The surface we are looking at has an acidic patch, a loop carrying two arginines, and a hydrophobic stretch where a strand lies beside a helix. It belongs to a YlxR family protein from Propionibacteriaceae, and an antibody Fv covers it.

Here is the target: MPTRTCVGCRVAAEQDELTRIVVSDGVFIVDAARRLPGRGAYVHPGCVAQAIRSRGVQRTLKVAAVPSDQLDELLRGLAAGSAV

And here is our starting antibody: VH: DVQLQESGPSLVKPSQTLSLTCSVTGDSVTSGQWSWIRKFPGNRLEYMGYVFKSGRTFYNPSLKSRISITRDTSKNQYYLDLNSVTTEDTATYYCANRSLDYWGQGTLVTVSA VL: DIVLTQSPATLSVTPGNSVSLSCRASQSIFLNVHWYQQKSHESPRLLIKYASIRDSGIPSRFRGRGRGTRFRLSINSVETEDFGMYFCQQDFGQLLTFGGGTKLEIK

Co-folded model of the target and the binder:
């Protein structure tokens, strides 16, 4: 069973239980169907706010040096959708 | 190459449990993520929930207290149980994979006294 | 919940003419919109994934575009087999939701 480390809480989980974020053609996408190629950042739905604070998505996708308002908006949208 | 087929009763009485089976071929029920969707009269579609590869589930909050999705690996099947049904649960029920690119044929379930 | 609003509810077209169907999201879903066709007595069929990518075997007359909150499905030169229901669907949120559908019917 493939596992991935959540970029928010840094705990390993089965990858199908994590939200996957990829970059594709310069655009960040939530890849719910896991159909897009490339490196993914994985986060529990409840850990998005923590991942924003730690910048775990940017580090994992190797985009920390490139500002992205689109990624920031995407992450805020995910955090709002998972607010519990 | 993945095929899904719903089976179960076409008529259920109010207050009973609606129980449906989805038979999976072309993939193992433990190798994929599997969901239930329903279409009400008037063409409104509602996503009901899914089961992860681990066996954990996610349910639509509107159904959370009434819905159960389970699997049987020996039969390569997964199931929907919807408790305490009313006439408002009359719909065509579909099984599908999580990403909704493989669907069963659908089965009409009528809830009527 | 992410609400998808489709318009128009019904679209009448003569075969050979082109149409465009609209889907609007209540919040940005970026590219996480997918389009389905459902004909009478059939299950839904995936047409377009991630706003613009045709699924395997889908004719090129089907085209999707948009991002953010506004999305469109175009059908060039409608054929008689294209009549039926069309739904948009989002998977940005954990709870998947569908639009209310557009019925494409013969004029």

All structures and binding effects here are computed, not measured in a laboratory. H: and L: mark heavy- and light-chain residues, numbered sequentially along each chain; residues without a prefix are the target's.

We begin with L:p.Phe30Leu and L:p.Asp55Arg, and predicted binding strength is far lower than for the start, our running best. L:Phe30, in CDR-L1, rests on the helix at Gln70, Glu73 and Leu74, while L:Asp55 grazes Arg35. The variant cannot be placed reliably, so contacts cannot explain the loss.

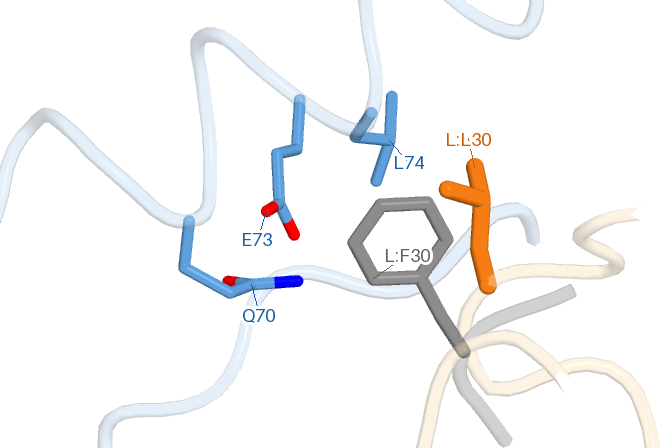
L:p.Phe30Leu beside Gln70, Glu73 and Leu74, with the old side chain gray, the new one orange and target residues blue. Dashes in these pictures mark polar contacts in a single prediction; some don't hold up in repeat predictions, and the text doesn't count them.

Next come H:p.Gly32Asp, H:p.Phe52Thr and H:p.Lys53Arg, which our model suggests enhance recognition. In CDR-H2, H:Arg53 keeps the backbone hydrogen bond to Asp16, adds a salt bridge to it and reaches Met1, though it also nears the positive Arg35. H:Thr52 touches Asp16 but gives up Glu17, and H:Asp32 makes no lasting contact. The new charge pair may help, but we cannot separate the mutations. All three go forward.

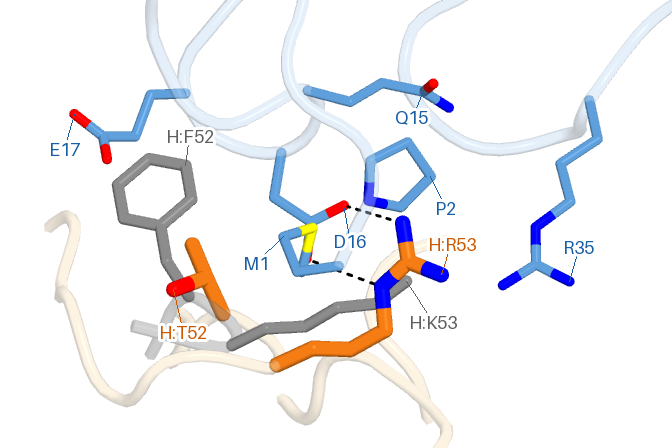
H:p.Lys53Arg and H:p.Phe52Thr near Met1, Asp16, Glu17 and Arg35.

If H:p.Ser99Thr with L:p.Phe92Tyr is tested, it is expected to come out about level with the running best. In CDR-H3, H:Thr99 moves a backbone hydrogen bond from Arg34 to Arg35. In CDR-L3, L:Tyr92 keeps a ring against Val30, Gly77 and Leu78 and adds hydrogen bonds to the helix backbone, without evident benefit. We keep neither.

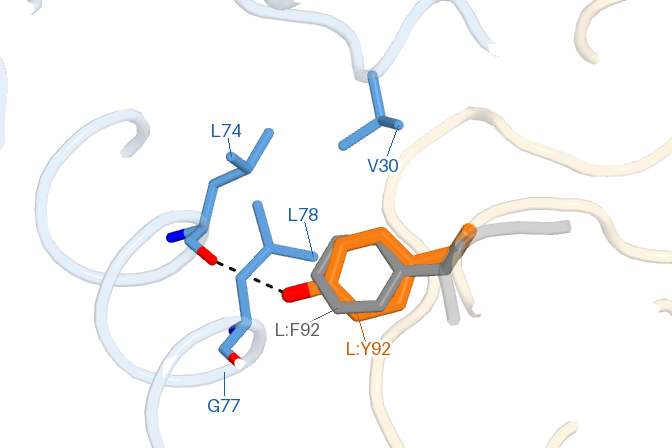
L:p.Phe92Tyr among Val30, Leu74, Gly77 and Leu78.

The predicted effect of H:p.Arg53Gly with L:p.Phe92Val is a large reduction in binding. Glycine gives up the Asp16 salt bridge, valine loses the ring's hydrophobic contacts, and the antibody shifts on the target. Either loss could be responsible.

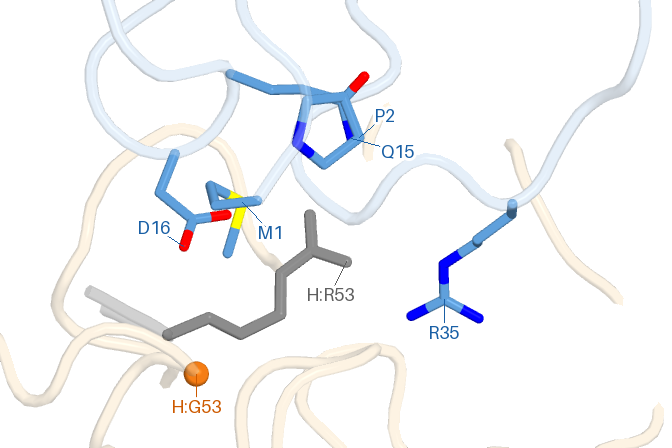
H:p.Arg53Gly near Met1 and Asp16.

For H:p.Ser99Phe with L:p.Phe30Ile, computed binding strength is higher than for the running best. H:Phe99 trades serine's contacts with Arg34 for packing against Ala32 and Ala33, whose methyl groups suit a nonpolar ring. L:Ile30 holds Glu73 and Leu74, and nearby L:Ser28 gains a hydrogen bond to Glu73. We carry both mutations forward.

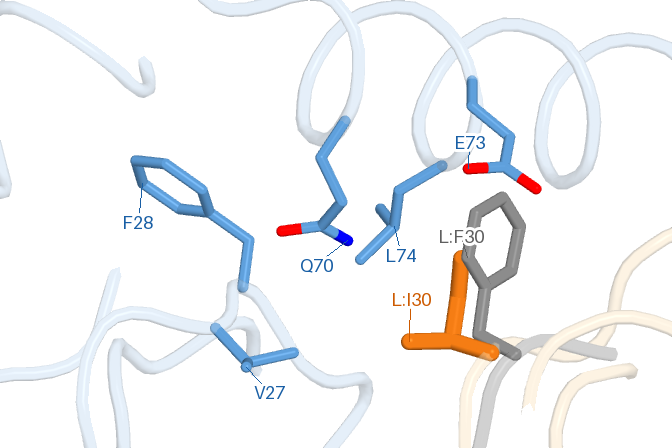
L:p.Phe30Ile beside Gln70, Glu73 and Leu74.

Our model suggests that L:p.Lys49Phe with L:p.Gln94Met leaves recognition about unchanged. The framework lysine has no stable partner, whereas L:Phe49 lies against Arg35, and L:Met94 firms up a glancing contact with Pro45. Extra contact brings no clear gain here, and the running best stands.

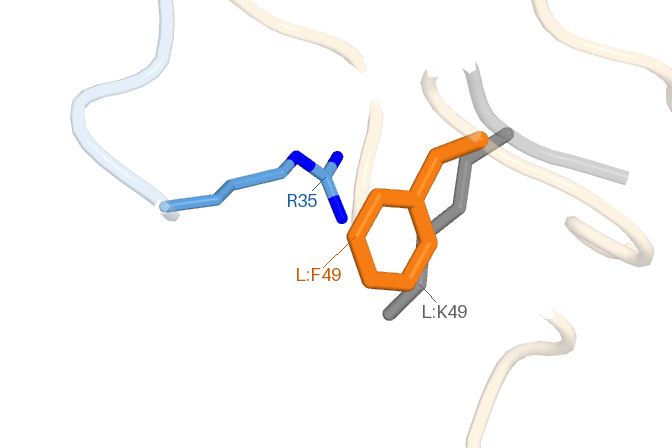
L:p.Lys49Phe next to Arg35.

Put to the test, H:p.Gln33His with H:p.Ser54Arg is expected to fall far behind. H:His33 preserves the hydrogen bond to Asp16, and H:Arg54 turns a hydrogen bond with Glu14 into a salt bridge. But look at the neighbours: H:Thr52 leaves Asp16, and H:Arg53 loses its backbone bond there. Perhaps the bulkier side chains disturb the loop's fit.

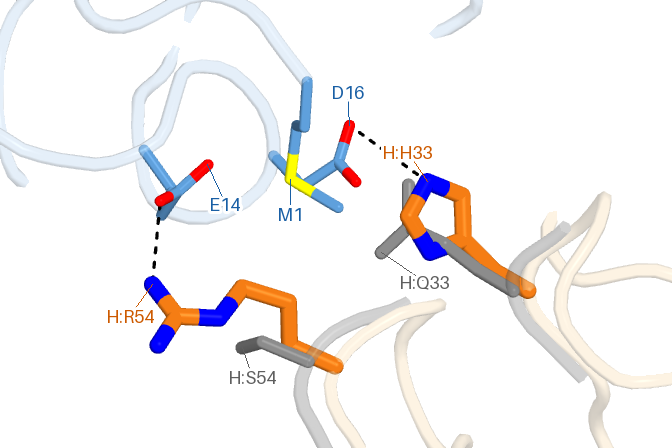
H:p.Ser54Arg and H:p.Gln33His with Met1, Glu14 and Asp16.

The next step combines H:p.Arg53Lys, H:p.Arg56Lys and H:p.Phe99Met, and its modelled effect is roughly neutral. H:Lys53 loses the Asp16 salt bridge, while H:Lys56 pairs with Glu14 as well as Glu17, which may compensate. H:Met99 covers the same two alanines as the ring. None is retained.

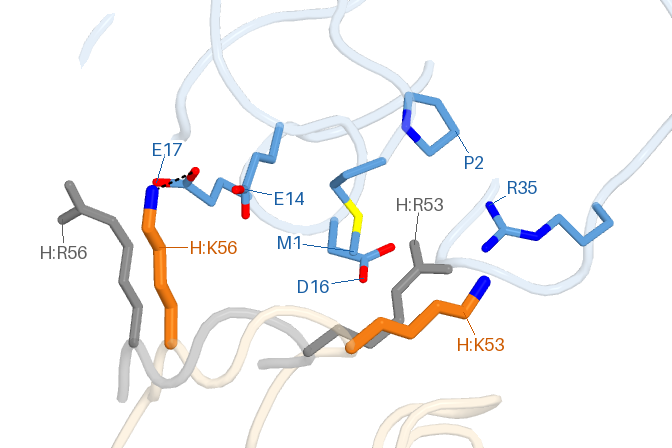
H:p.Arg53Lys and H:p.Arg56Lys facing Glu14, Asp16 and Glu17.

With L:p.Ile30Phe and L:p.Lys49Phe, predicted binding strength rises above the running best. The restored L:Phe30 reaches Gly77 as well as Glu73 and Leu74, and L:Phe49 again meets Arg35, plausibly because an aromatic face suits arginine's flat, charged group. L:Tyr50 also gains contacts with Asp31 and Ala32. Neither mutation is tried alone, so the credit is shared, and both stay.

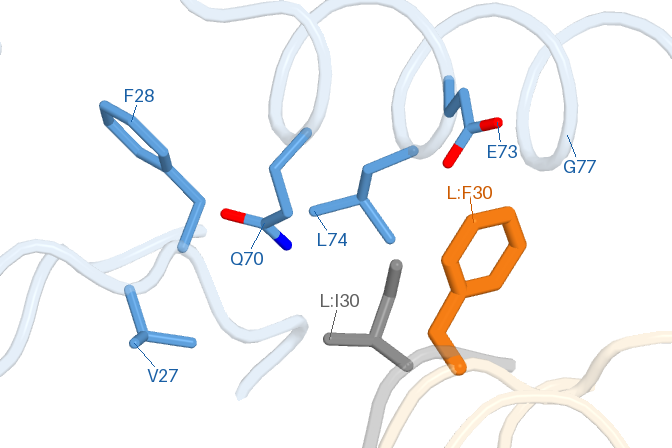
L:p.Ile30Phe beside Glu73, Leu74 and Gly77.

Now take L:p.Phe30Val with L:p.Asp91Val, which our model suggests hinders recognition. Of the ring's three helix partners, L:Val30 keeps only Leu74, and L:Val91 merely brushes Ala32, where the aspartate sits snugly. Thinner packing is a likely cause.

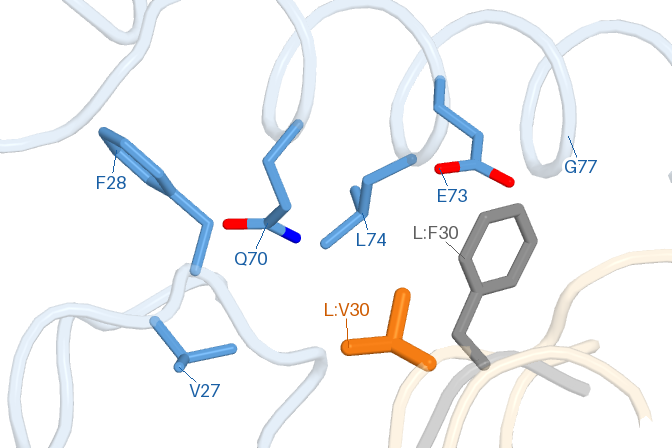
L:p.Phe30Val with Glu73, Leu74 and Gly77.

If L:p.Phe30Met with L:p.Asn32Gly is tested, we predict it will trail the running best by a wide margin. Methionine still lies along the helix, but glycine loses the asparagine's hydrogen bond to the Val30 backbone. L:Tyr50's bonds to the target backbone and H:Arg56's salt bridge go too, suggesting a wider loosening.

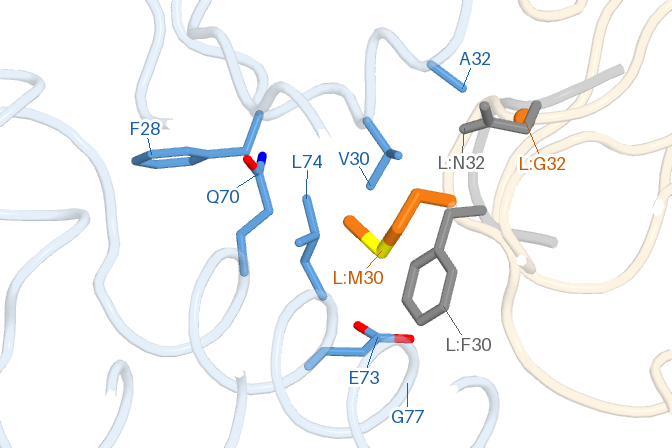
L:p.Phe30Met and L:p.Asn32Gly near Val30, Gln70, Glu73 and Leu74.

For H:p.Arg56Asn, L:p.Asn32Tyr and L:p.Phe92Ser together, the computed effect is a steep drop in binding. L:Tyr32 still bonds to Val30, but H:Asn56 loses the Glu17 salt bridge, L:Ser92 leaves the hydrophobic patch, and the antibody moves. Both variants lacking a ring at L:92 shift, so it may be an anchor.

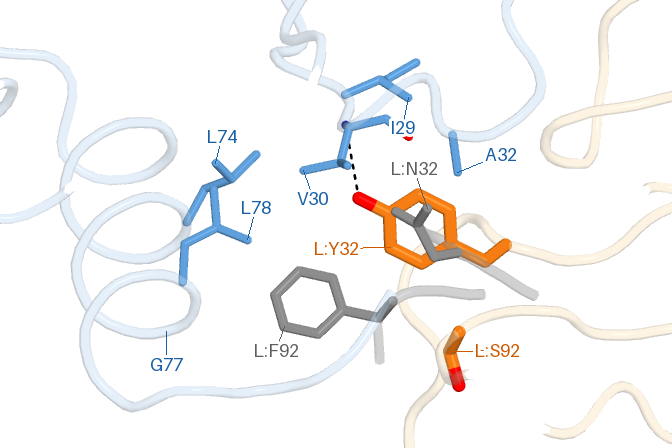
L:p.Phe92Ser and L:p.Asn32Tyr among Val30, Leu74, Gly77 and Leu78.

Modelled binding strength for L:p.Phe30Tyr with L:p.Tyr50Lys is lower than for the running best. L:Tyr30 adds hydrogen bonds to the helix. In CDR-L2, L:Lys50 keeps Leu36 and bonds to the Arg34 backbone, but forfeits the tyrosine's hold on Ile29, Asp31, Ala32 and Ala33. A flexible chain probably cannot replace a ring that both packs and hydrogen-bonds.

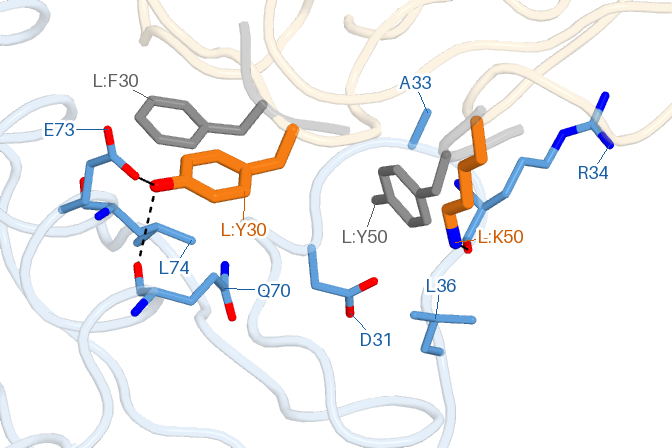
L:p.Tyr50Lys and L:p.Phe30Tyr with Asp31, Arg34, Leu36, Glu73 and Leu74.

Our model suggests that H:p.Arg53Glu with L:p.Phe30Ala severely hinders recognition. H:Glu53 finds a salt bridge with Arg34, but puts a negative charge beside Asp16, which also loses its bonds to H:Gln33 and H:Arg98. L:Ala30 hardly reaches the helix. Repulsion and lost packing may both contribute.

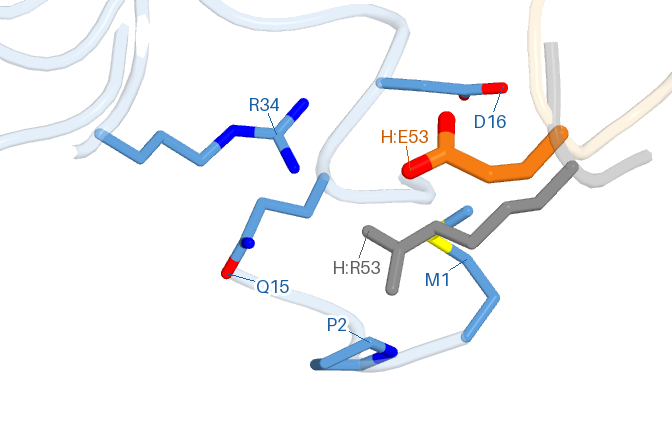
H:p.Arg53Glu near Met1, Asp16 and Arg34.

In a test, H:p.Gln33Arg with H:p.Arg56His is expected to finish behind the running best. H:Arg33 replaces a hydrogen bond to Asp16 with a salt bridge, but approaches the positive Arg34. H:His56 offers Glu17 only a hydrogen bond in place of a charge pair. Those costs seem to outweigh the gain.

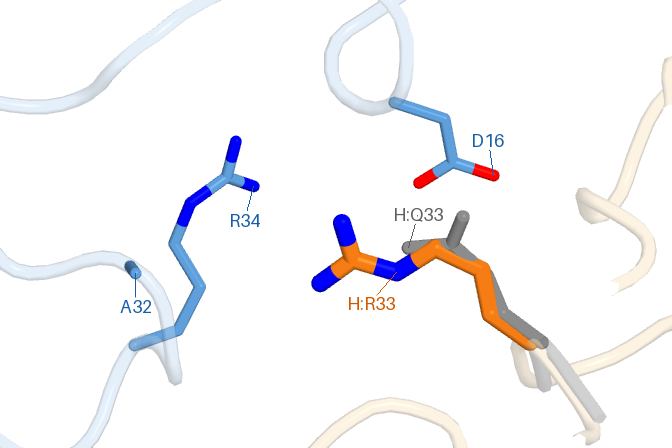
H:p.Gln33Arg with Asp16, Ala32 and Arg34.

Judged against the running best, the predicted effect of H:p.Asp101Trp with L:p.Phe30Val is a reduction in binding. Tryptophan lies against Ala33 and Arg35 but cannot supply the aspartate's salt bridge to Arg35, and valine again reaches only Leu74. We cannot say which matters more.

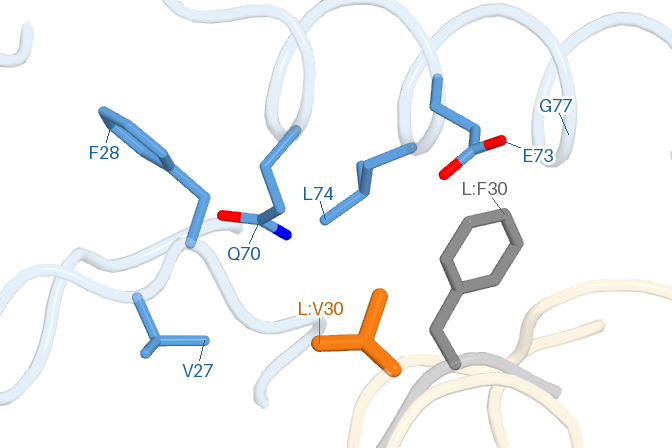
L:p.Phe30Val alongside Glu73, Leu74 and Gly77.

So the best design overall carries H:p.Gly32Asp, H:p.Phe52Thr, H:p.Lys53Arg, H:p.Ser99Phe and L:p.Lys49Phe. It is predicted to bind far better than the start, and its interface is modelled with confidence.

Here is its sequence: VH: DVQLQESGPSLVKPSQTLSLTCSVTGDSVTSDQWSWIRKFPGNRLEYMGYVTRSGRTFYNPSLKSRISITRDTSKNQYYLDLNSVTTEDTATYYCANRFLDYWGQGTLVTVSA VL: DIVLTQSPATLSVTPGNSVSLSCRASQSIFLNVHWYQQKSHESPRLLIFYASIRDSGIPSRFRGRGRGTRFRLSINSVETEDFGMYFCQQDFGQLLTFGGGTKLEIK

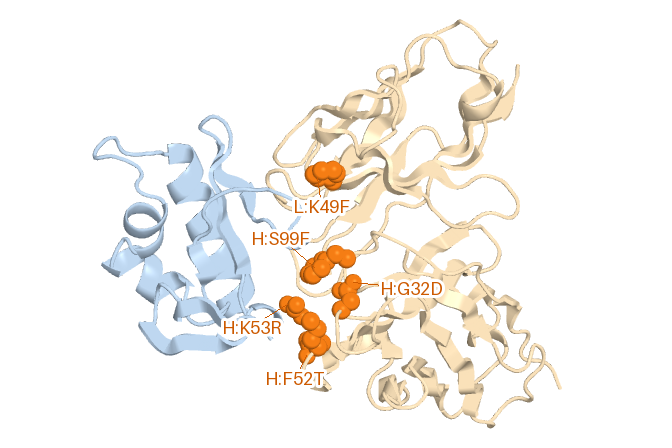
The whole final complex, with the target pale blue, the binder pale orange and side chains that differ from the start as orange spheres.

What does this target want? Our mutations always come in groups, so each position's role is an inference. At the acidic patch, the predictions favor positive side chains at H:53 and H:56, facing Asp16 and Glu17, with arginine or lysine serving. Around them they favor neutral hydrogen-bonding partners, H:Gln33 for Asp16 and H:Ser54 for Glu14.

Along the target's loop, they favor a sizeable nonpolar residue at H:99 over Ala32 and Ala33, H:Asp101 and L:Phe49 at Arg35, and L:Tyr50 for both packing and hydrogen bonds. On the strand and helix, they favor an aromatic ring at L:92, a hydrogen bond from L:32 to the Val30 backbone, and phenylalanine at L:30, although isoleucine also appears in an improved design.

They disfavor small replacements for those rings, a negative charge at H:53, and giving up the salt bridges to Glu17 or Arg35. They also caution against simply adding positive charge: the variants with arginine at H:33 or H:54 each gain a salt bridge and are still predicted to bind less well.